Researcher: The residue that stands out at this site is a lysine on an exposed loop, the kind of position where lipoyl domains carry their cofactor. The target is a lipoyl domain-containing protein from Halobacteria, and the design is a 91-residue minibinder.

Target sequence: MSDAERVPVDSGALWPGDTDDDVGLVLNWFVAEGSHVEAGARIAEFQVEKVGVGVPAPATGVLVEIVRGEDAEFERGAVLGYVEATG

Starting binder: MANLEGMSKEELEKEAEELVDRFVERMIKVVQEMEELEQKYQKKFEKGEDPEEVMEEYIDALEQLVARMAFLKRGFQEQMDLIEKAIKKKQ

The two are predicted to dock like this:
């Protein structure tokens, strides 16, 4: 029996380069918990100041947890959710 | 947003109605935040804080709320388009 790896949906690498603000706001999740996702597919988006940022799935697998839902504020580097990778 | 592929046409239509309701609620919350923002910065003016700095901060905060509305509208349109496509596949 093998344990599937949980891959974090990390916000830090996605942060806009020309802002000093470290607070993001989750705008939308385009997939539900329990849905299959493909690596690189746009699964959510968040806002930093006036910039919208698309969030790609970090791996192919199942989005097993949404940690920050729509309208949640979070700090740069926060984990927005987890994908349980298949493979 | 729910998993659309497993839904019947009736379930998809209900999903669309719920999406509209949520979008309206989210837009109302942004308007409420704009009202709170006006009150916050009015108090700063009344306390005698530097009017140029207060105005710059107010405009910046207001612009962020306007941007949020635009992003929410775009996201709503994208989600509604997905539901519409799913409904057409049930015909």
């Amino acid at each position: 029996m093998s344990d599937a790896e949980r891959v974090p949906v990390d916000s830090g690498a996605l942060w806009p380069g020309d802002t000093d603000d470290d607070v993001g706001l989750v705008l939308n999740w385009f997939v539900a918990e329990g849905s299959h996702v493909e690596a690189g597919a746009r699964i959510a988006e968040f806002q930093v100041e006036k910039v919208g940022v698309g969030v790609p799935a970090p791996a192919t697998g199942v989005l097993v947890e949404i940690v920050r839902g729509e309208d949640a504020e979070f700090e740069r580097g926060a984990v927005l959710g987890y994908v349980e990778a298949t493979g | 947003m729910a998993n659309l592929e497993g839904m019947s046409k009736e379930e998809l239509e209900k999903e669309a109605e719920e999406l509209v309701d949520r979008f309206v609620e989210r837009m109302i919350k942004v308007v409420q935040e704009m009202e709170e923002l006006e009150q916050k910065y009015q108090k700063k003016f009344e306390k005698g804080e530097d009017p140029e700095e207060v105005m710059e901060e107010y405009i910046d905060a207001l612009e962020q709320l306007v941007a949020r509305m635009a992003f929410l509208k775009r996201g709503f349109q994208e989600q509604m388009d997905l539901i519409e496509k799913a409904i057409k596949k049930k015909q």

How do the two meet?

Modeller: Every structure here is computed, and every effect on binding is a prediction from the modelled interface, not a measurement. That lysine is the target's Lys50. The binder's second helix lies against it and the neighbouring strands, placing Phe71 on target Leu27, Val51 and Gly52. From the first helix, binder Arg22 and Arg26 reach an acidic patch on the target, Glu70 and Asp71.

Researcher: Each round mutates the parent sequence, meaning the best binder so far. Is binding preserved, improved or reduced following Ala67→Leu?

Modeller: Improved, in the prediction, so this becomes the parent sequence. Position 67, in the second helix, rests against target Lys50 with either side chain. Lysine has a long hydrocarbon stem beneath its charge, and leucine probably covers more of it than alanine can.

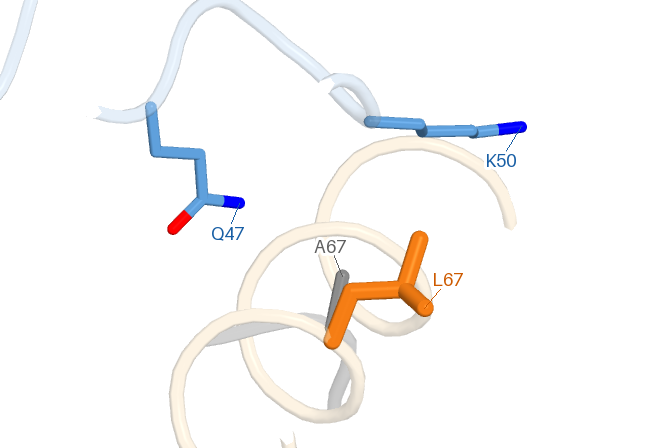
Ala67→Leu beside target Gln47 and Lys50, with the old side chain gray, the new one orange and target residues blue. Dashes in these pictures mark polar contacts in a single prediction; the text counts only contacts that most of the models share.

Researcher: How would you classify Arg74→Ala: enhancing, neutral or detrimental?

Modeller: Computed as neutral, so the parent sequence stays. Arg74, further along the second helix, forms a salt bridge with target Glu45, while alanine makes no lasting contact. That bridge appears to be dispensable.

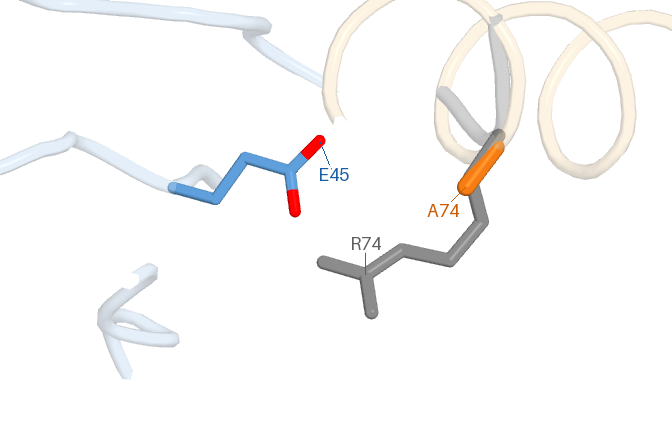
Arg74→Ala near target Glu45.

Researcher: Can the Gln79→Met variant out-bind the parent sequence?

Modeller: No, it is predicted to tie and is not kept. Gln79, in the second helix, hydrogen-bonds to target Glu70 and the backbone of Trp29, and leans on Phe30. Methionine retains only the Phe30 contact, and binder Glu78 loses its own contact with that ring. Perhaps better hydrophobic packing offsets the lost bonds.

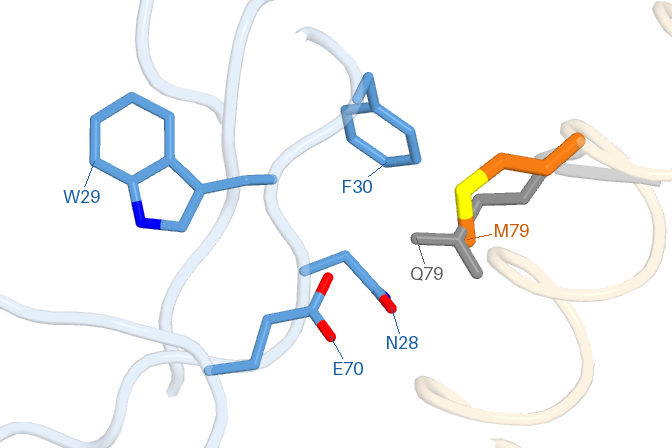
Gln79→Met among target Asn28, Trp29, Phe30 and Glu70.

Researcher: What would you expect from Met1→Gly + Leu67→Ile + Arg68→Glu + Arg74→Gln?

Modeller: Expect much weaker binding; the variant cannot be placed reliably on the target and is dropped. In the parent sequence, Met1 grazes the target around Ala32, Leu67 covers target Lys50, Arg68 lies on target Leu25, and Arg74 pairs with target Glu45. Glutamate at 68 may be unwelcome near an acidic surface, and isoleucine suits a helix less well than leucine, but neither effect is isolated.

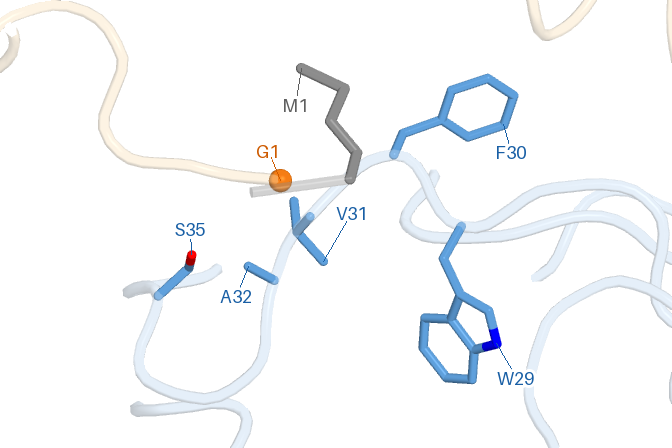
Met1→Gly near target Trp29, Phe30, Val31, Ala32 and Ser35, with the variant laid onto the earlier pose.

Researcher: Is it true that Glu63→Met + Leu67→Asn + Leu72→Asp + Glu78→Gly would leave binding unaffected?

Modeller: No, predicted binding drops sharply, with no dependable pose, and the parent sequence stands. These second-helix mutations remove the salt bridges from Glu63 to target Lys50 and from Glu78 to target Arg42. They also put polar groups where leucines touched target Lys50 and Leu27, and glycine tends to loosen a helix. Any of these could contribute.

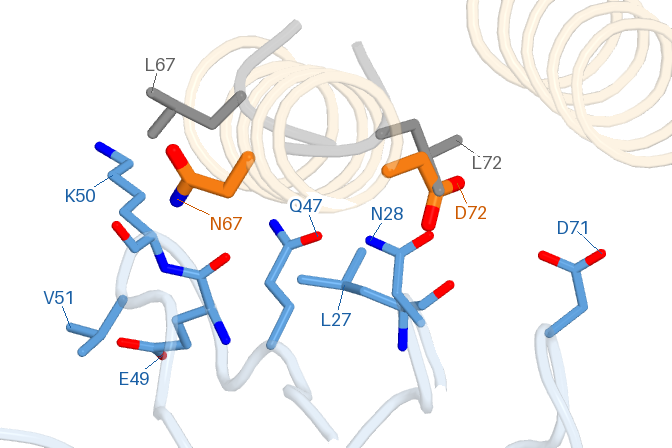
Leu72→Asp and Leu67→Asn near target Leu27, Lys50 and Asp71, with the variant laid onto the earlier pose.

Researcher: True or false: Arg74→Asn would outperform the parent sequence.

Modeller: False, the two tie in the model, so arginine stays. Asparagine gives up the bridge to target Glu45 and finds no steady replacement. As with alanine, the interface seems not to miss it.

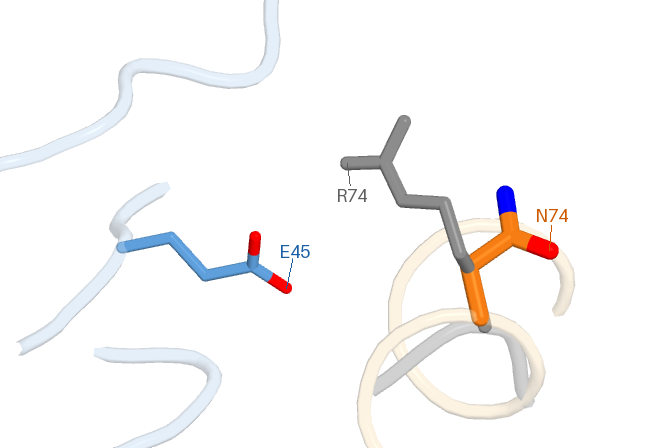
Arg74→Asn near target Glu45.

Researcher: Does Arg26→Tyr preserve, improve or reduce binding?

Modeller: It greatly reduces predicted binding, leaving no trustworthy pose, and is rejected. From the first helix, Arg26 hydrogen-bonds to target Asn28 and the backbone of Leu27, while packing and forming salt bridges with target Glu70 and Asp71. Tyrosine has neither the charge nor the spread of hydrogen-bond donors to do all that. This single mutation suggests that Arg26 is an anchor.

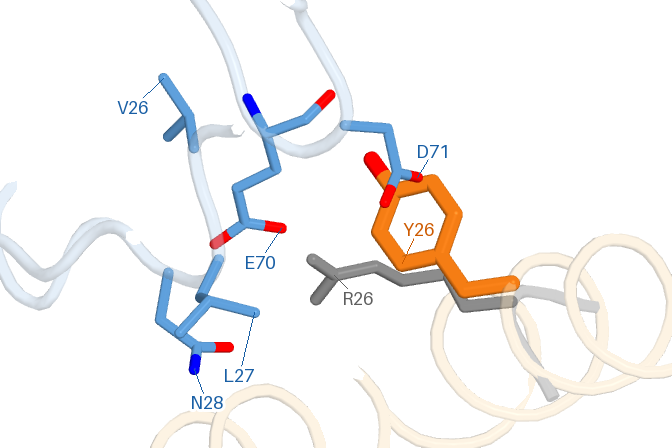
Arg26→Tyr near target Leu27, Asn28, Glu70 and Asp71, with the variant laid onto the earlier pose.

Researcher: Is Gln79→Lys enhancing, neutral or detrimental?

Modeller: Enhancing, by the prediction, and it joins the parent sequence. Lysine keeps the packing on target Phe30, trades the hydrogen bond to target Trp29 for bonding and packing with Asn28, and turns the hydrogen bond with target Glu70 into a salt bridge. Methionine also reached Phe30 and only tied, so the charged tip probably makes the difference.

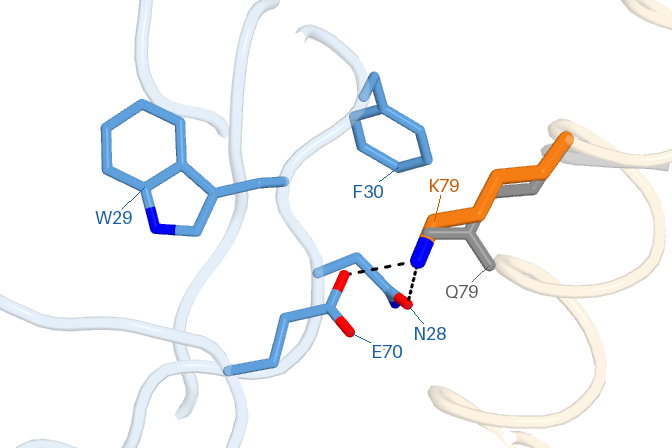
Gln79→Lys among target Asn28, Trp29, Phe30 and Glu70.

Researcher: Can Gln42→Gly beat this parent sequence?

Modeller: No, the computed result is a tie, and it is not adopted. Binder position 42 sits in the first helix, away from the target, and neither residue makes a steady contact.

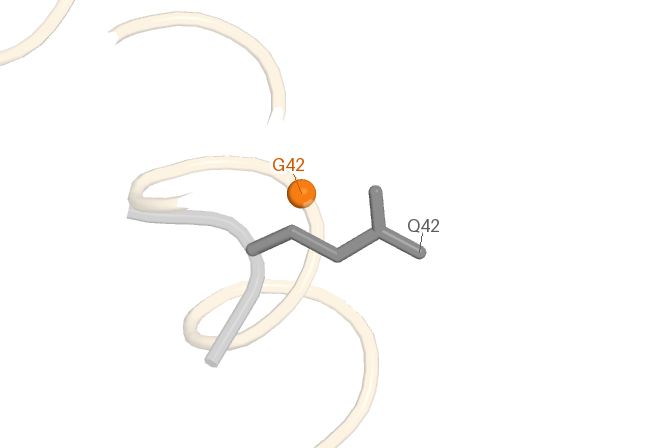
Gln42→Gly, with no target residue close enough to be drawn.

Researcher: What should I expect from Met1→Val?

Modeller: Expect roughly unchanged binding, so methionine stays. This residue, on the binder's N-terminal loop, makes a backbone-to-backbone hydrogen bond with target Ala32. Valine keeps that bond, which needs no particular side chain.

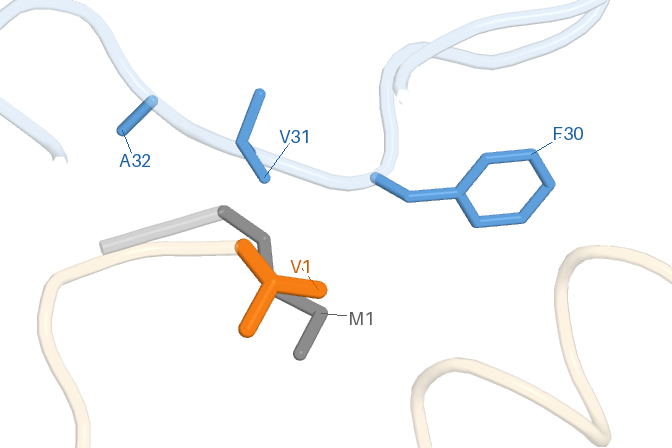
Met1→Val beside target Phe30, Val31 and Ala32.

Researcher: Is it true that Met1→Ser would leave binding unaffected?

Modeller: Yes, essentially unaffected in the prediction, and the parent sequence is retained. Serine loses the bond to target Ala32 and only brushes target Ser35 and His36, so even the backbone bond seems to matter little.

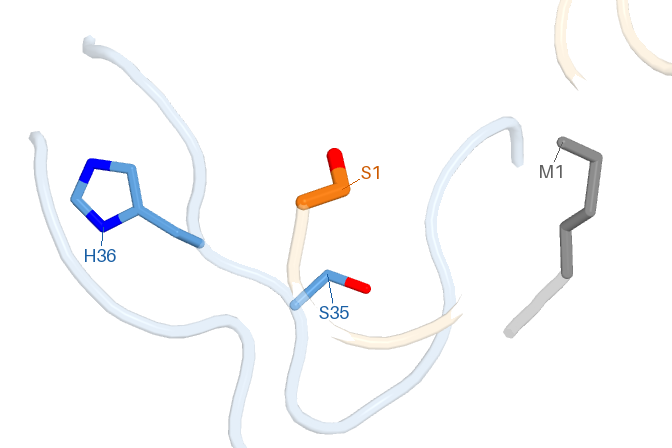
Met1→Ser near target Ser35 and His36, with the old binder laid onto the new pose.

Researcher: True or false: Met1→Gly alone would outperform the parent sequence.

Modeller: False, they are predicted to tie, and nothing is carried forward. Glycine loses the bond to target Ala32 and settles nowhere else. That makes it an unlikely sole cause of the earlier loss, when it came with three other mutations.

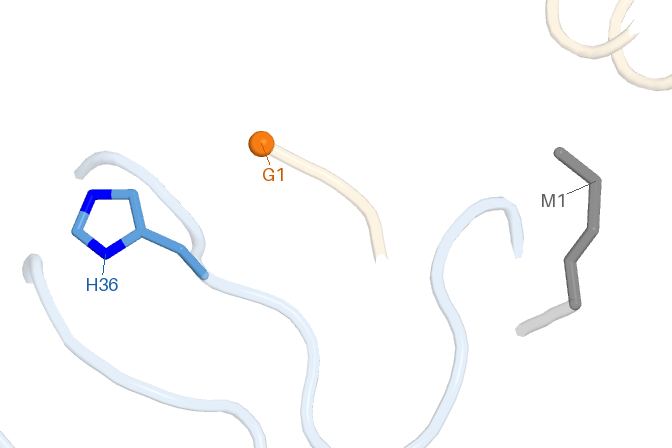
Met1→Gly near target His36, with the old binder laid onto the new pose.

Researcher: Is binding preserved, improved or reduced following Glu63→Tyr + Arg68→Tyr + Phe71→Gln + Arg74→Trp?

Modeller: Greatly reduced in the model, so the set is discarded. Tyr63 loses the packing and salt bridge with target Lys50. Phe71 spanned target Leu27, Gln47, Val51 and Gly52, whereas glutamine reaches only Leu27. Trp74 has no steady partner, and binder Leu72 slips off target Leu27. Tyr68 does keep target Leu25, adding Leu27 and a hydrogen bond to Asp71. The losses at 63 and 71 are plausible causes, though they cannot be separated.

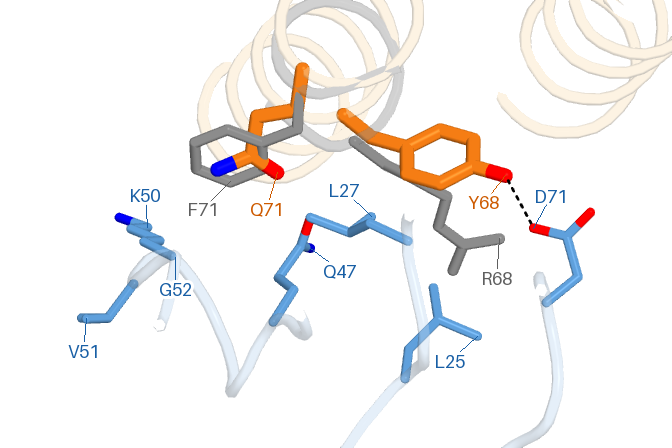
Phe71→Gln and Arg68→Tyr near target Leu25, Leu27, Gln47, Lys50, Val51, Gly52 and Asp71.

Researcher: How would you classify Glu33→Leu + Lys47→Glu + Leu72→Ile + Arg74→Ala?

Modeller: Enhancing, as predicted, and all four enter the parent sequence. Binder positions 33 and 47, in the first helix, have no steady target contact before or after. Ile72 gives up packing on target Leu27 and only skims Asn28 and Asp71. Ala74 loses the bridge to target Glu45, but also removes a positive charge close to target Arg42.

The binder's unchanged residues adjust too. Leu67 gains target Gln47, Arg68 gains target Leu27 and a salt bridge to Asp71, and Phe71 lets go of target Gln47 and Val51. This reseating may explain the gain, but no single mutation can take the credit, and Arg74→Ala alone was neutral earlier.

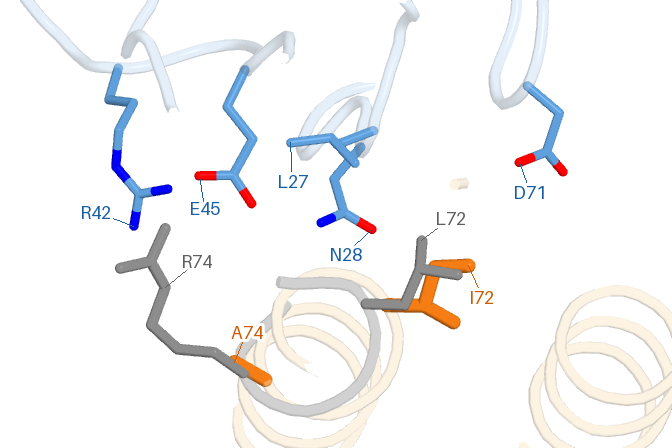
Leu72→Ile and Arg74→Ala near target Leu27, Asn28, Arg42, Glu45 and Asp71.

Researcher: Can Arg68→Val out-bind that parent sequence?

Modeller: No, it is predicted to fall far short, and arginine stays. Arg68 lays its stem across target Leu25 and Leu27 and pairs its tip with target Asp71. With valine the pose shifts, bringing position 68 onto target Gln47, Lys50 and Val51. Binder Arg26 loses its links to target Asn28 and Glu70, and new contacts with target Leu27 and Trp29 do not compensate. Arginine's reach and charge probably help hold the whole binder in register.

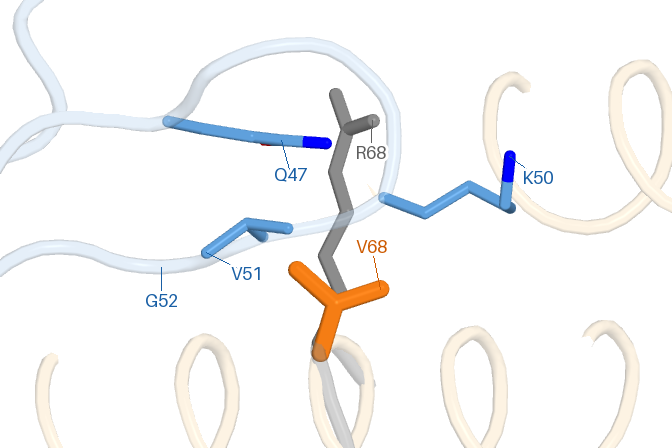
Arg68→Val near target Gln47, Lys50, Val51 and Gly52, with the old binder laid onto the new pose.

Researcher: What would you expect from Arg26→Asp + Glu63→Arg + Leu67→Gln + Phe71→Met?

Modeller: Expect far weaker binding, so the parent sequence holds. Asp26 loses the anchoring network and faces a like charge in target Asp71. Arg63 similarly puts a positive charge against target Lys50, and binder Arg68 loses its bridge to target Asp71. Gln67 and Met71 keep their predecessors' contacts, so the charge reversals are the likelier causes, although neither is tried alone.

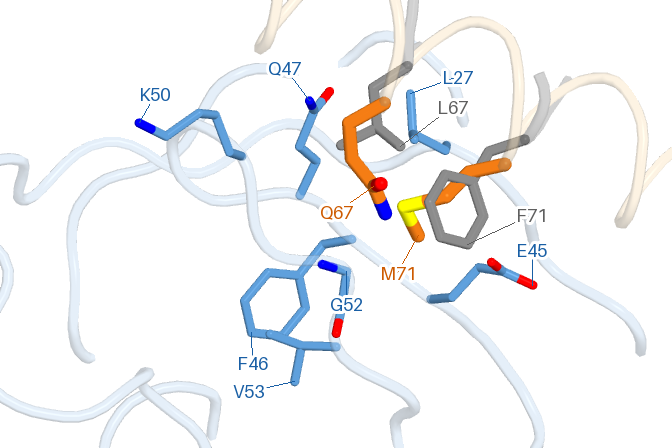
Phe71→Met and Leu67→Gln near target Leu27, Glu45, Gln47, Lys50 and Gly52.

Researcher: Is it true that Ala2→Gly would leave binding unaffected?

Modeller: Yes, predicted binding is about the same, and alanine stays. On the N-terminal loop, alanine just grazes target Ala32, and glycine grazes Ala32 and Ser35. There seems little to gain or lose there.

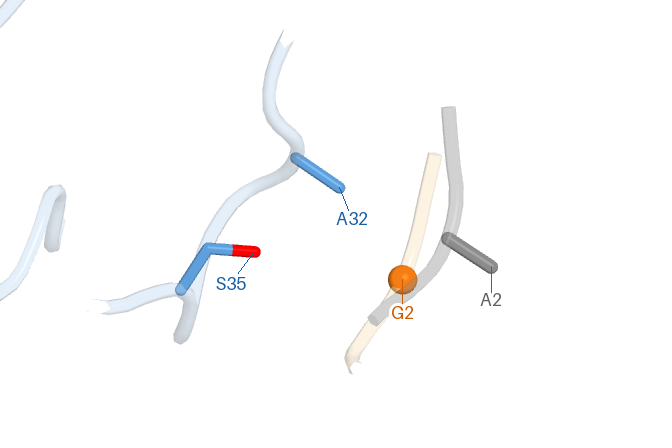
Ala2→Gly near target Ala32 and Ser35.

Researcher: True or false: Asn3→Asp + Arg22→Trp + Glu63→Lys + Gln64→Phe would outperform the parent sequence.

Modeller: False, it underperforms in the prediction and is not kept. Asp3 loses a faint touch on target Gly34 and Ser35. Trp22 replaces a salt bridge to target Glu70 with a hydrogen bond, and Lys63 sets a like charge beside target Lys50. Phe64 keeps the backbone bond to target Gln47 and the packing on Glu49, but shifts from Lys50 onto Gln47. Binder Leu67, Arg68 and Phe71 also lose some packing. Poorer charge matching is a reasonable, unproven explanation.

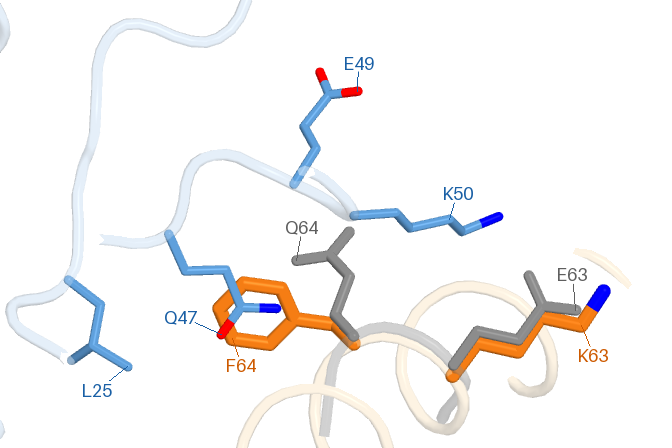
Gln64→Phe and Glu63→Lys near target Leu25, Gln47, Glu49 and Lys50.

Researcher: Which design comes out best overall?

Modeller: The one carrying Glu33→Leu + Lys47→Glu + Ala67→Leu + Leu72→Ile + Arg74→Ala + Gln79→Lys. It is predicted to bind far better than the starting design, with a confidently modelled interface.

Final binder: MANLEGMSKEELEKEAEELVDRFVERMIKVVQLMEELEQKYQKKFEEGEDPEEVMEEYIDALEQLVLRMAFIKAGFQEKMDLIEKAIKKKQ

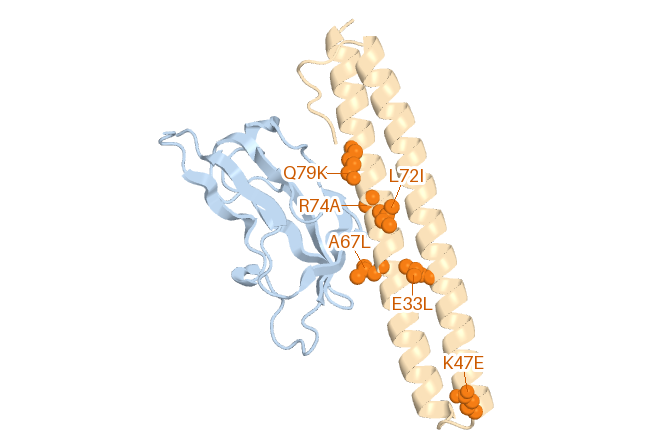
The whole final complex, with the target pale blue, the binder pale orange and side chains that differ from the start as orange spheres.

Researcher: So what does this target want from a binder?

Modeller: The predictions favor long, positive side chains facing target Glu70 and Asp71. Binder Arg26 and Arg68 have the clearest support, since replacing either alone costs heavily. Lys79 adds a salt bridge while packing on target Phe30, and Arg22 also pairs with Glu70. Around target Lys50, they favor leucine at binder position 67 against the stem, with binder Asp60 and Glu63 meeting the charge.

Binder Phe71 covers target Leu27, Glu45 and Gly52, and binder Glu78 pairs with target Arg42. Both look worth keeping, although they, like Glu63 and Arg22, are only mutated in combinations. Binder positions 1, 2, 42 and 74 tolerate the single mutations tried. The things to avoid are an acid facing the target's acidic patch, a positive charge beside its Lys50, and uncharged replacements that give up the reach and bonding of the binder's anchoring arginines.